A phenylalanine on one strand of the target, a DUF5753 domain-containing protein from Saccharopolyspora, lay between the strand and the helix that a 71-residue minibinder brought to the site. Nothing here was measured: every structure was computed, and every binding outcome was inferred from those models.

Target: MALETRASEITDVSLGLVPGLLQTPEYARAVIGTGNDAEWLLSTRLARQALLTRPDGPSVRFLVDEFALRRVIGGNTATRHQLEHLNRVQENPRVRIQVVPRDAGVHAGLDGAFVVLEFPAREPHVYVEARRVGLFLTRPQDVEPFISGVEDIDSKALCEQSSAKLIRRICEELGEV

Starting design: PEIKLLGEREGEVDGNKYIIRFYRENGIDYAIVRLKKSGEEYTVYPIPPIDEDNWVEIIEDYLKLFLFFRF

At the start, the binder's fourth strand paired with the target backbone through T43 and Y45. The binder's helix laid Y62, L65 and F66 against that phenylalanine, target F136. Each variant was compared with the working design, the best one up to that point.

## Variant 1

Y42H and F66L were evaluated together, and the result was a looser predicted binder than the working design. Strand residue Y42 had rested on target R132, and helix residue F66 on target Y127, E129, G134 and F136. The variant could not be placed reliably, so its contacts were unknown. Smaller side chains may have covered these surfaces less well.

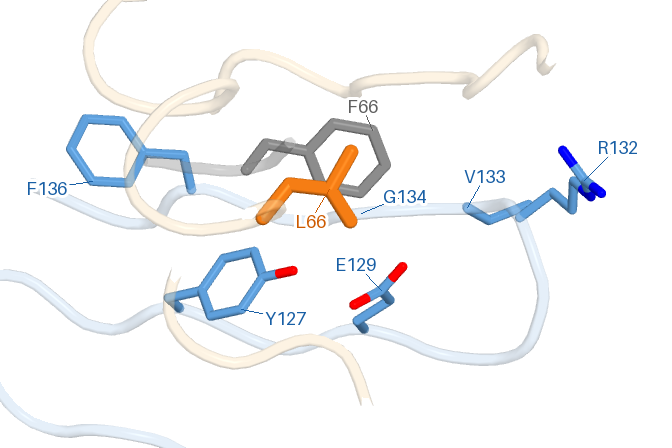
F66L near target Y127, E129 and F136, with the old side chain gray, the new one orange and target residues blue. Each close-up shows one of several predicted models, with close polar atoms joined by dashes; only those that persist from model to model count as bonds in the text.

## Variant 2

Carrying K37Y, L65I, R70K and F71V, the binder was predicted to attach less firmly. L65 had packed against target L3, E4, L117 and F136, and R70 had formed a salt bridge with target E129. Binder K37 and F71 had only grazed the surface. No dependable pose emerged, and no single substitution could be blamed.

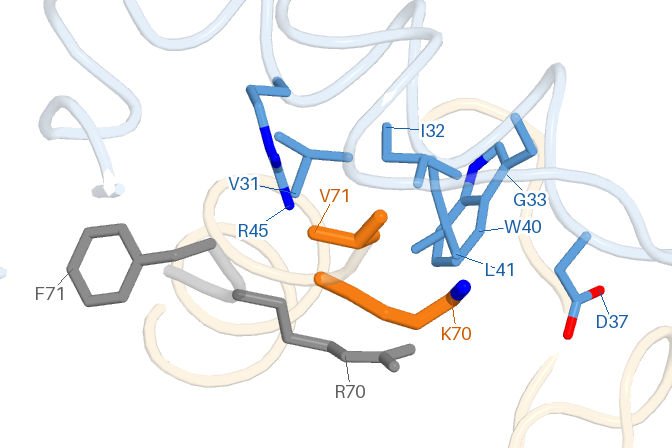
F71V and R70K, overlaid on the earlier pose, near target W40, L41 and R45.

## Variant 3

In terms of predicted binding, L65R with F71M was a step backward. The docking was uncertain, but arginine would have brought charge into the largely nonpolar patch around L65. That seemed a likelier cause than changing the lightly engaged terminal F71.

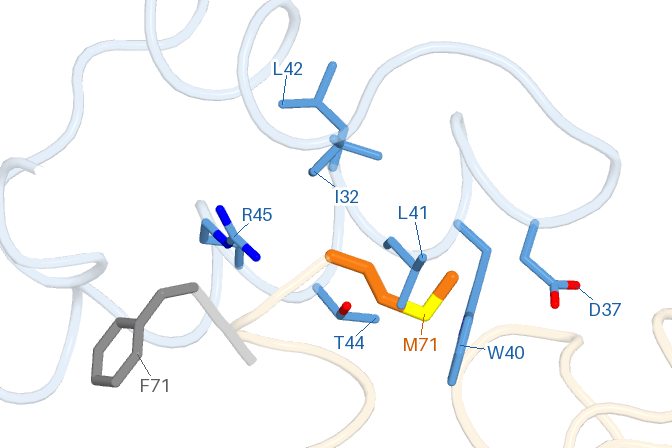
F71M, overlaid on the earlier pose, near target W40, L41 and R45.

## Variant 4

With E40I and R70Y, predicted affinity stayed about where it was. On the binder's strand, I40 still touched target R132, giving up a salt bridge but also removing a like charge near target D37. Y70 lost the bridge to target E129 and only brushed the surface. The pose shifted, and binder E41 gained backbone hydrogen bonds to target R132 and G134, while T43 lost its bond to R132. Gains and losses may have cancelled, and neither substitution was kept.

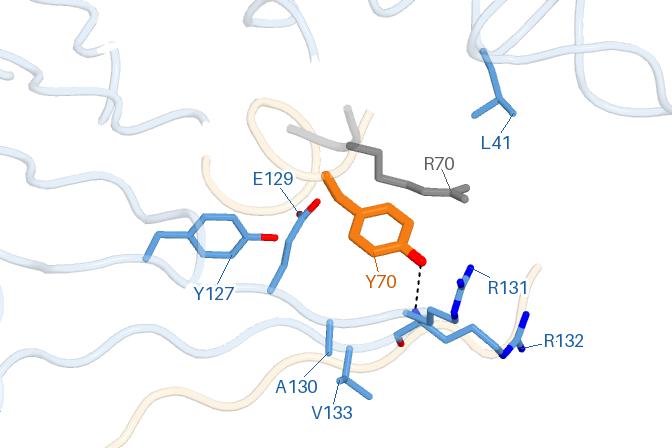
R70Y near target Y127, E129, R131 and R132.

## Variant 5

After N16D and E60F, the complex was expected to form less readily. Binder N16, on the second strand, had leaned on target W40, while helix residue E60 had no steady partner. Aspartate may have been unwelcome near target D37, though no trustworthy pose was available to confirm this.

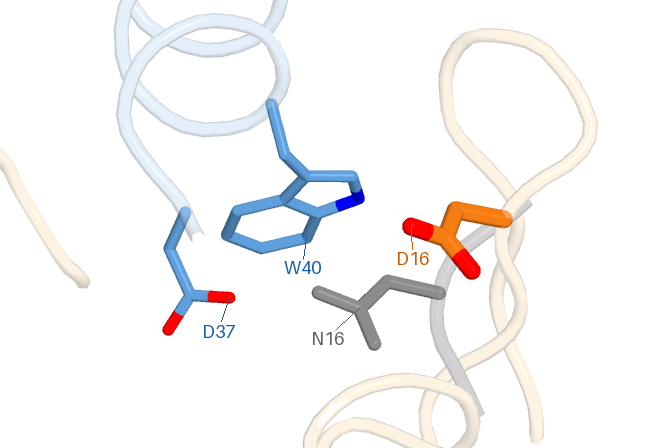
N16D near target D37 and W40.

## Variant 6

Y42R, V44K, Y45H and F66Q together gave a looser predicted binder, with no settled placement. V44 and F66 had covered target F136, and Y45 had lain on target L135. Polar replacements probably suited these greasy surfaces poorly, and R42 would have faced another positive charge in target R132.

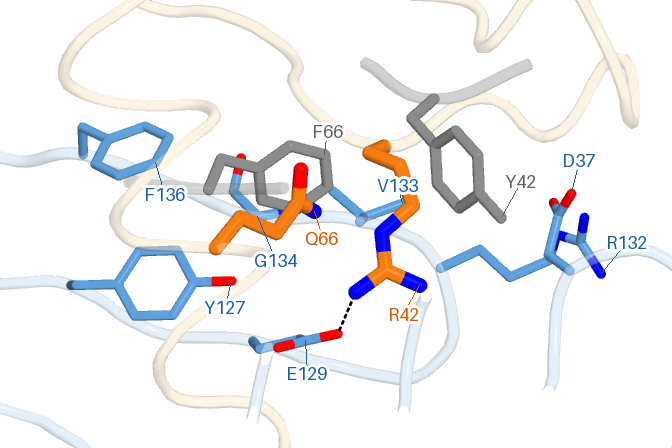
F66Q and Y42R near target Y127, R132 and F136.

## Variant 7

Carrying N16D, Y42R, L65E and F66R, the binder was expected to hold the target less firmly. Its position was unresolved. All four substitutions added charge, including at the helix positions that had shielded target L117, Y127 and F136. Burying charge there would plausibly have been costly.

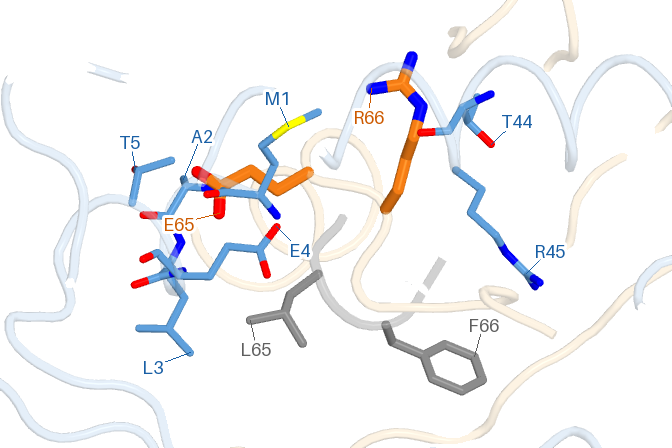
L65E and F66R, overlaid on the earlier pose, near target L3, E4 and R45.

## Variant 8

For computed binding, the combination of V13A, E40Q, E41L and Y62F was a setback. Binder V13 had bonded to target W40 through its backbone, E40 had paired with target R132, E41 had scarcely reached it, and Y62 had rested on target F136. The variant lost a charge pair and a hydroxyl, but without a credible pose the cause remained open.

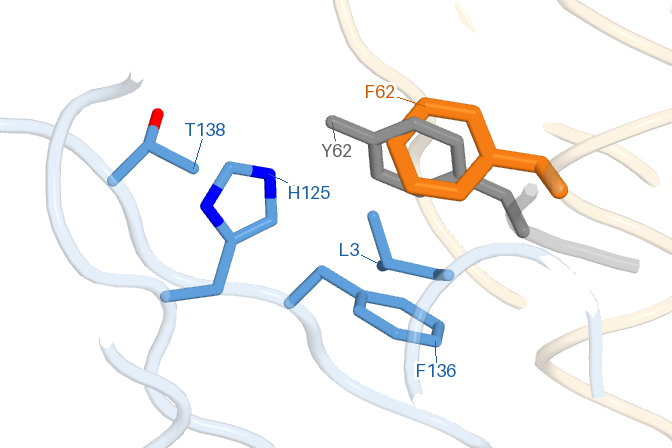
Y62F, overlaid on the earlier pose, near target L3, H125, F136 and T138.

## Variant 9

With S38L, P46I, I50V and R70K, predicted affinity rose sharply. In a binder loop, L38 traded serine's hydrogen bond to target D37 for packing against target D37, W40 and L41. On the pairing strand, I46 packed against target F136, which proline had hardly reached. K70 kept the salt bridge to target E129 and bonded to the backbone of target R131, replacing the bond to target R45. V50, like its predecessor, had no steady contact.

The pose shifted, bringing binder Y62 onto target T138 and binder F69 onto target L117. Added nonpolar packing was a plausible explanation, although no substitution was isolated, and R70K had also appeared in the weaker variant 2. All four were carried into the new working design.

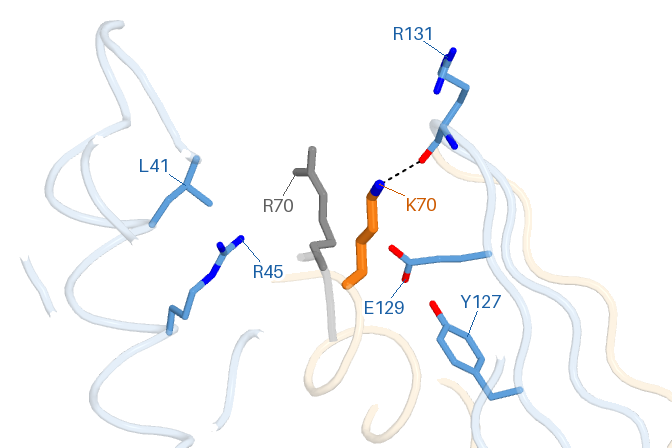
R70K near target R45, E129 and R131.

## Variant 10

Once I47V and Y62G were introduced, the complex was predicted to form far less readily. Strand residue V47 retained its backbone bonds to target F136 and T138 and added packing on target L137. In the working design, Y62 had packed against target L3, H125, F136 and T138 and hydrogen-bonded to H125; glycine left almost none of this. Binder V44 and F66 also lost contact with F136. Removal of the ring was the likelier cause.

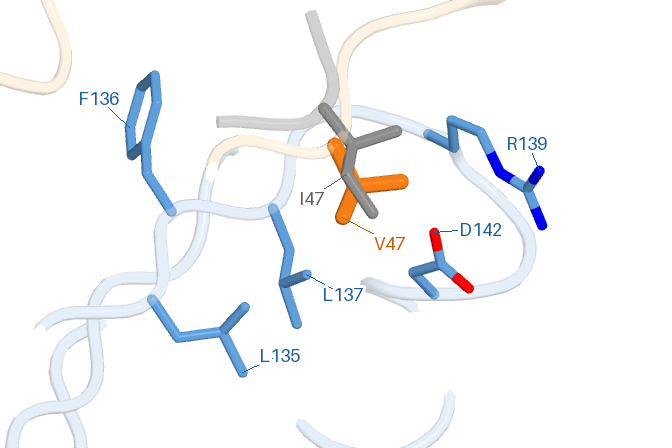
I47V near target F136, L137 and R139.

## Variant 11

The next pair, I28V and P48V, produced a tighter predicted binder than the working design. On the third strand, V28 packed against target R139 as isoleucine had. At the end of the pairing strand, V48 only skimmed target T138, as proline had. The contacts did not explain the gain, though valine generally suits strands better than proline. Both substitutions joined the working design.

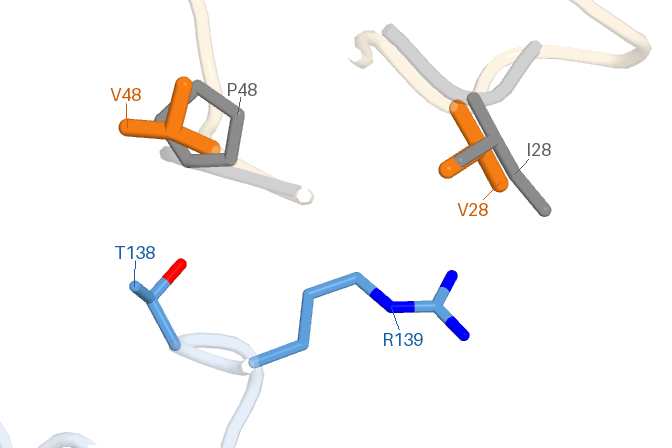
I28V and P48V near target T138 and R139.

## Variant 12

Carrying V44Q, Y45R, F66H and F71Y, the binder was predicted to attach much less firmly and found no reliable pose. V44 and F66 had covered target F136, Y45 had packed on target V133 and L135, and F71 had by now settled on target L41. As in variant 6, making these contacts more polar probably undermined the interface.

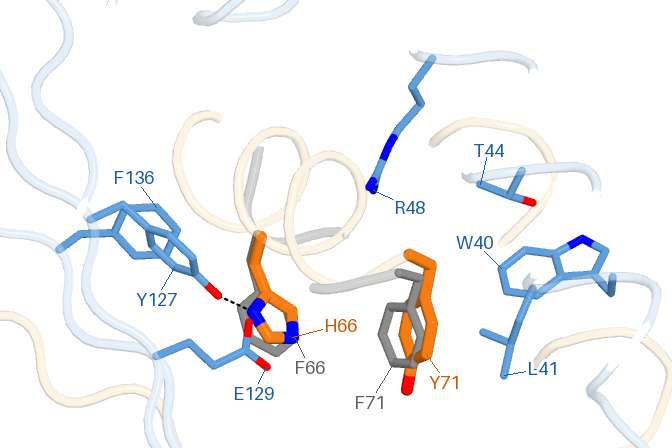
F66H and F71Y near target W40, L41, Y127 and F136.

## Variant 13

In modelled binding, K37A, E40M, Y45W and L65I together lost ground. Binder A37 no longer reached target W40, and binder M40 touched target R132 without a salt bridge. W45 kept the strand pairing and target L135 but lost target V133, while I65 lost target E4. Several small losses may have added up.

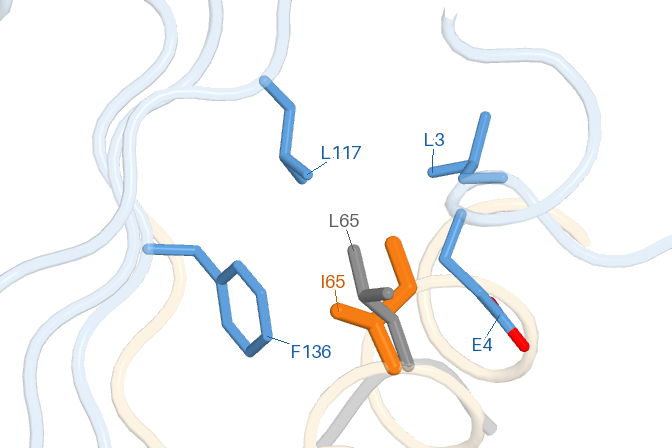
L65I near target L3, E4, L117 and F136.

## Variant 14

With L38H and Y62M, computed affinity fell. Binder H38 kept target W40 but lost target D37 and L41. M62 kept only target F136, giving up tyrosine's wider packing and its hydrogen bond to target H125. Binder I47 also lost its backbone pairing with target T138. Both replacements seemed to fill their sites less completely.

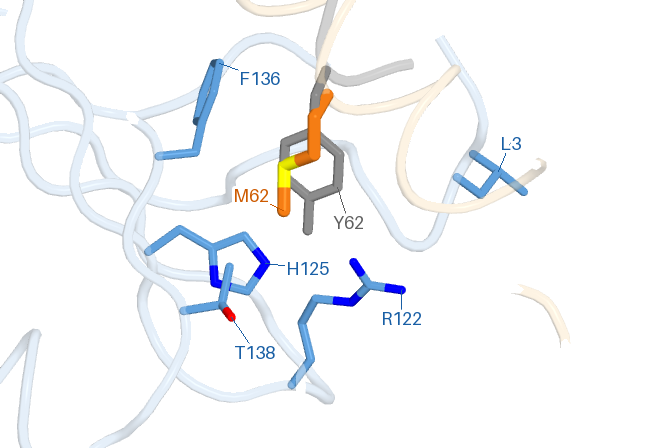
Y62M near target L3, H125, F136 and T138.

## Variant 15

With K17N, E60Y, D61E and F71L in place, the complex was expected to form much less readily. Binder positions 17 and 60 had no steady contacts before or after. On the helix, E61 gained salt bridges to target R6 and R122. L71 lay on target W40 instead of target L41, and binder F68 lost target L21. The helix end may have been seated less well, but the contacts hardly accounted for so large a drop.

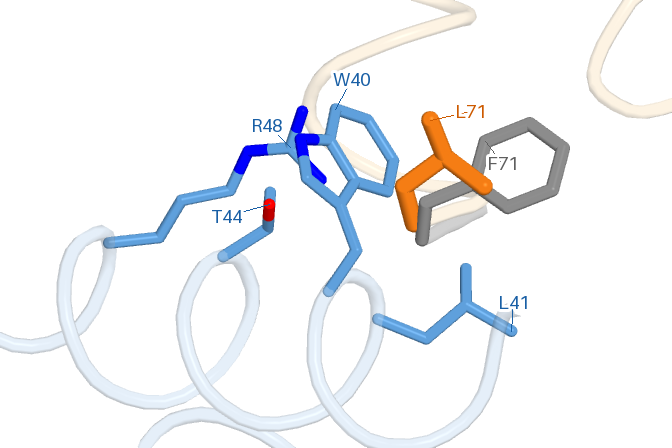
F71L near target W40, L41 and R48.

## What the predictions favored

Variant 11 was the best design overall, combining I28V, S38L, P46I, P48V, I50V and R70K. Its interface was confidently modelled, and its predicted binding was far better than that of the start.

Final design: PEIKLLGEREGEVDGNKYIIRFYRENGVDYAIVRLKKLGEEYTVYIIVPVDEDNWVEIIEDYLKLFLFFKF

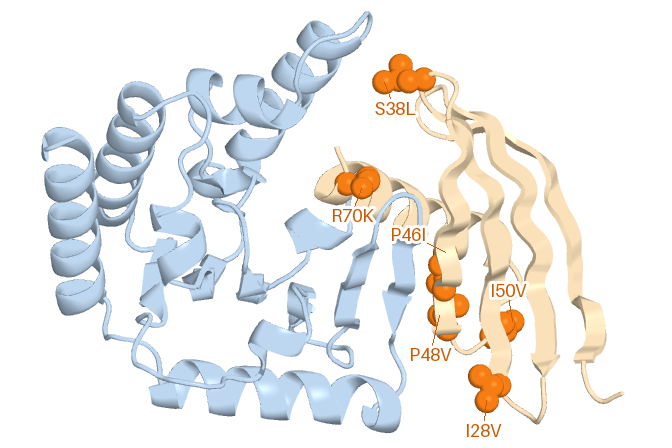
The whole final complex, with the target pale blue, the binder pale orange and side chains that differ from the start as orange spheres.

The predictions favored a binder strand that paired through T43, Y45 and I47 with the target backbone from R132 to T138. Around target F136, they favored nonpolar or aromatic side chains at binder positions 44, 46, 62, 65 and 66, with tyrosine at 62 also bonding to target H125. Binder Y45 covered target V133 and L135, and binder F69 covered target V115, L117 and Y127. Binder L38 and F71 supplied nonpolar contact with the target helix bearing W40 and L41.

Charge fitted at the margins, where binder E40 met target R132 and binder K70 met target E129, although an earlier variant lacking both bridges held level. Since substitutions always came in groups, these preferences remained inferences. The predictions argued against polar or charged replacements at binder positions 44, 45, 65 and 66, against removing the ring at 62, and against counting on extra salt bridges to make up for lost packing.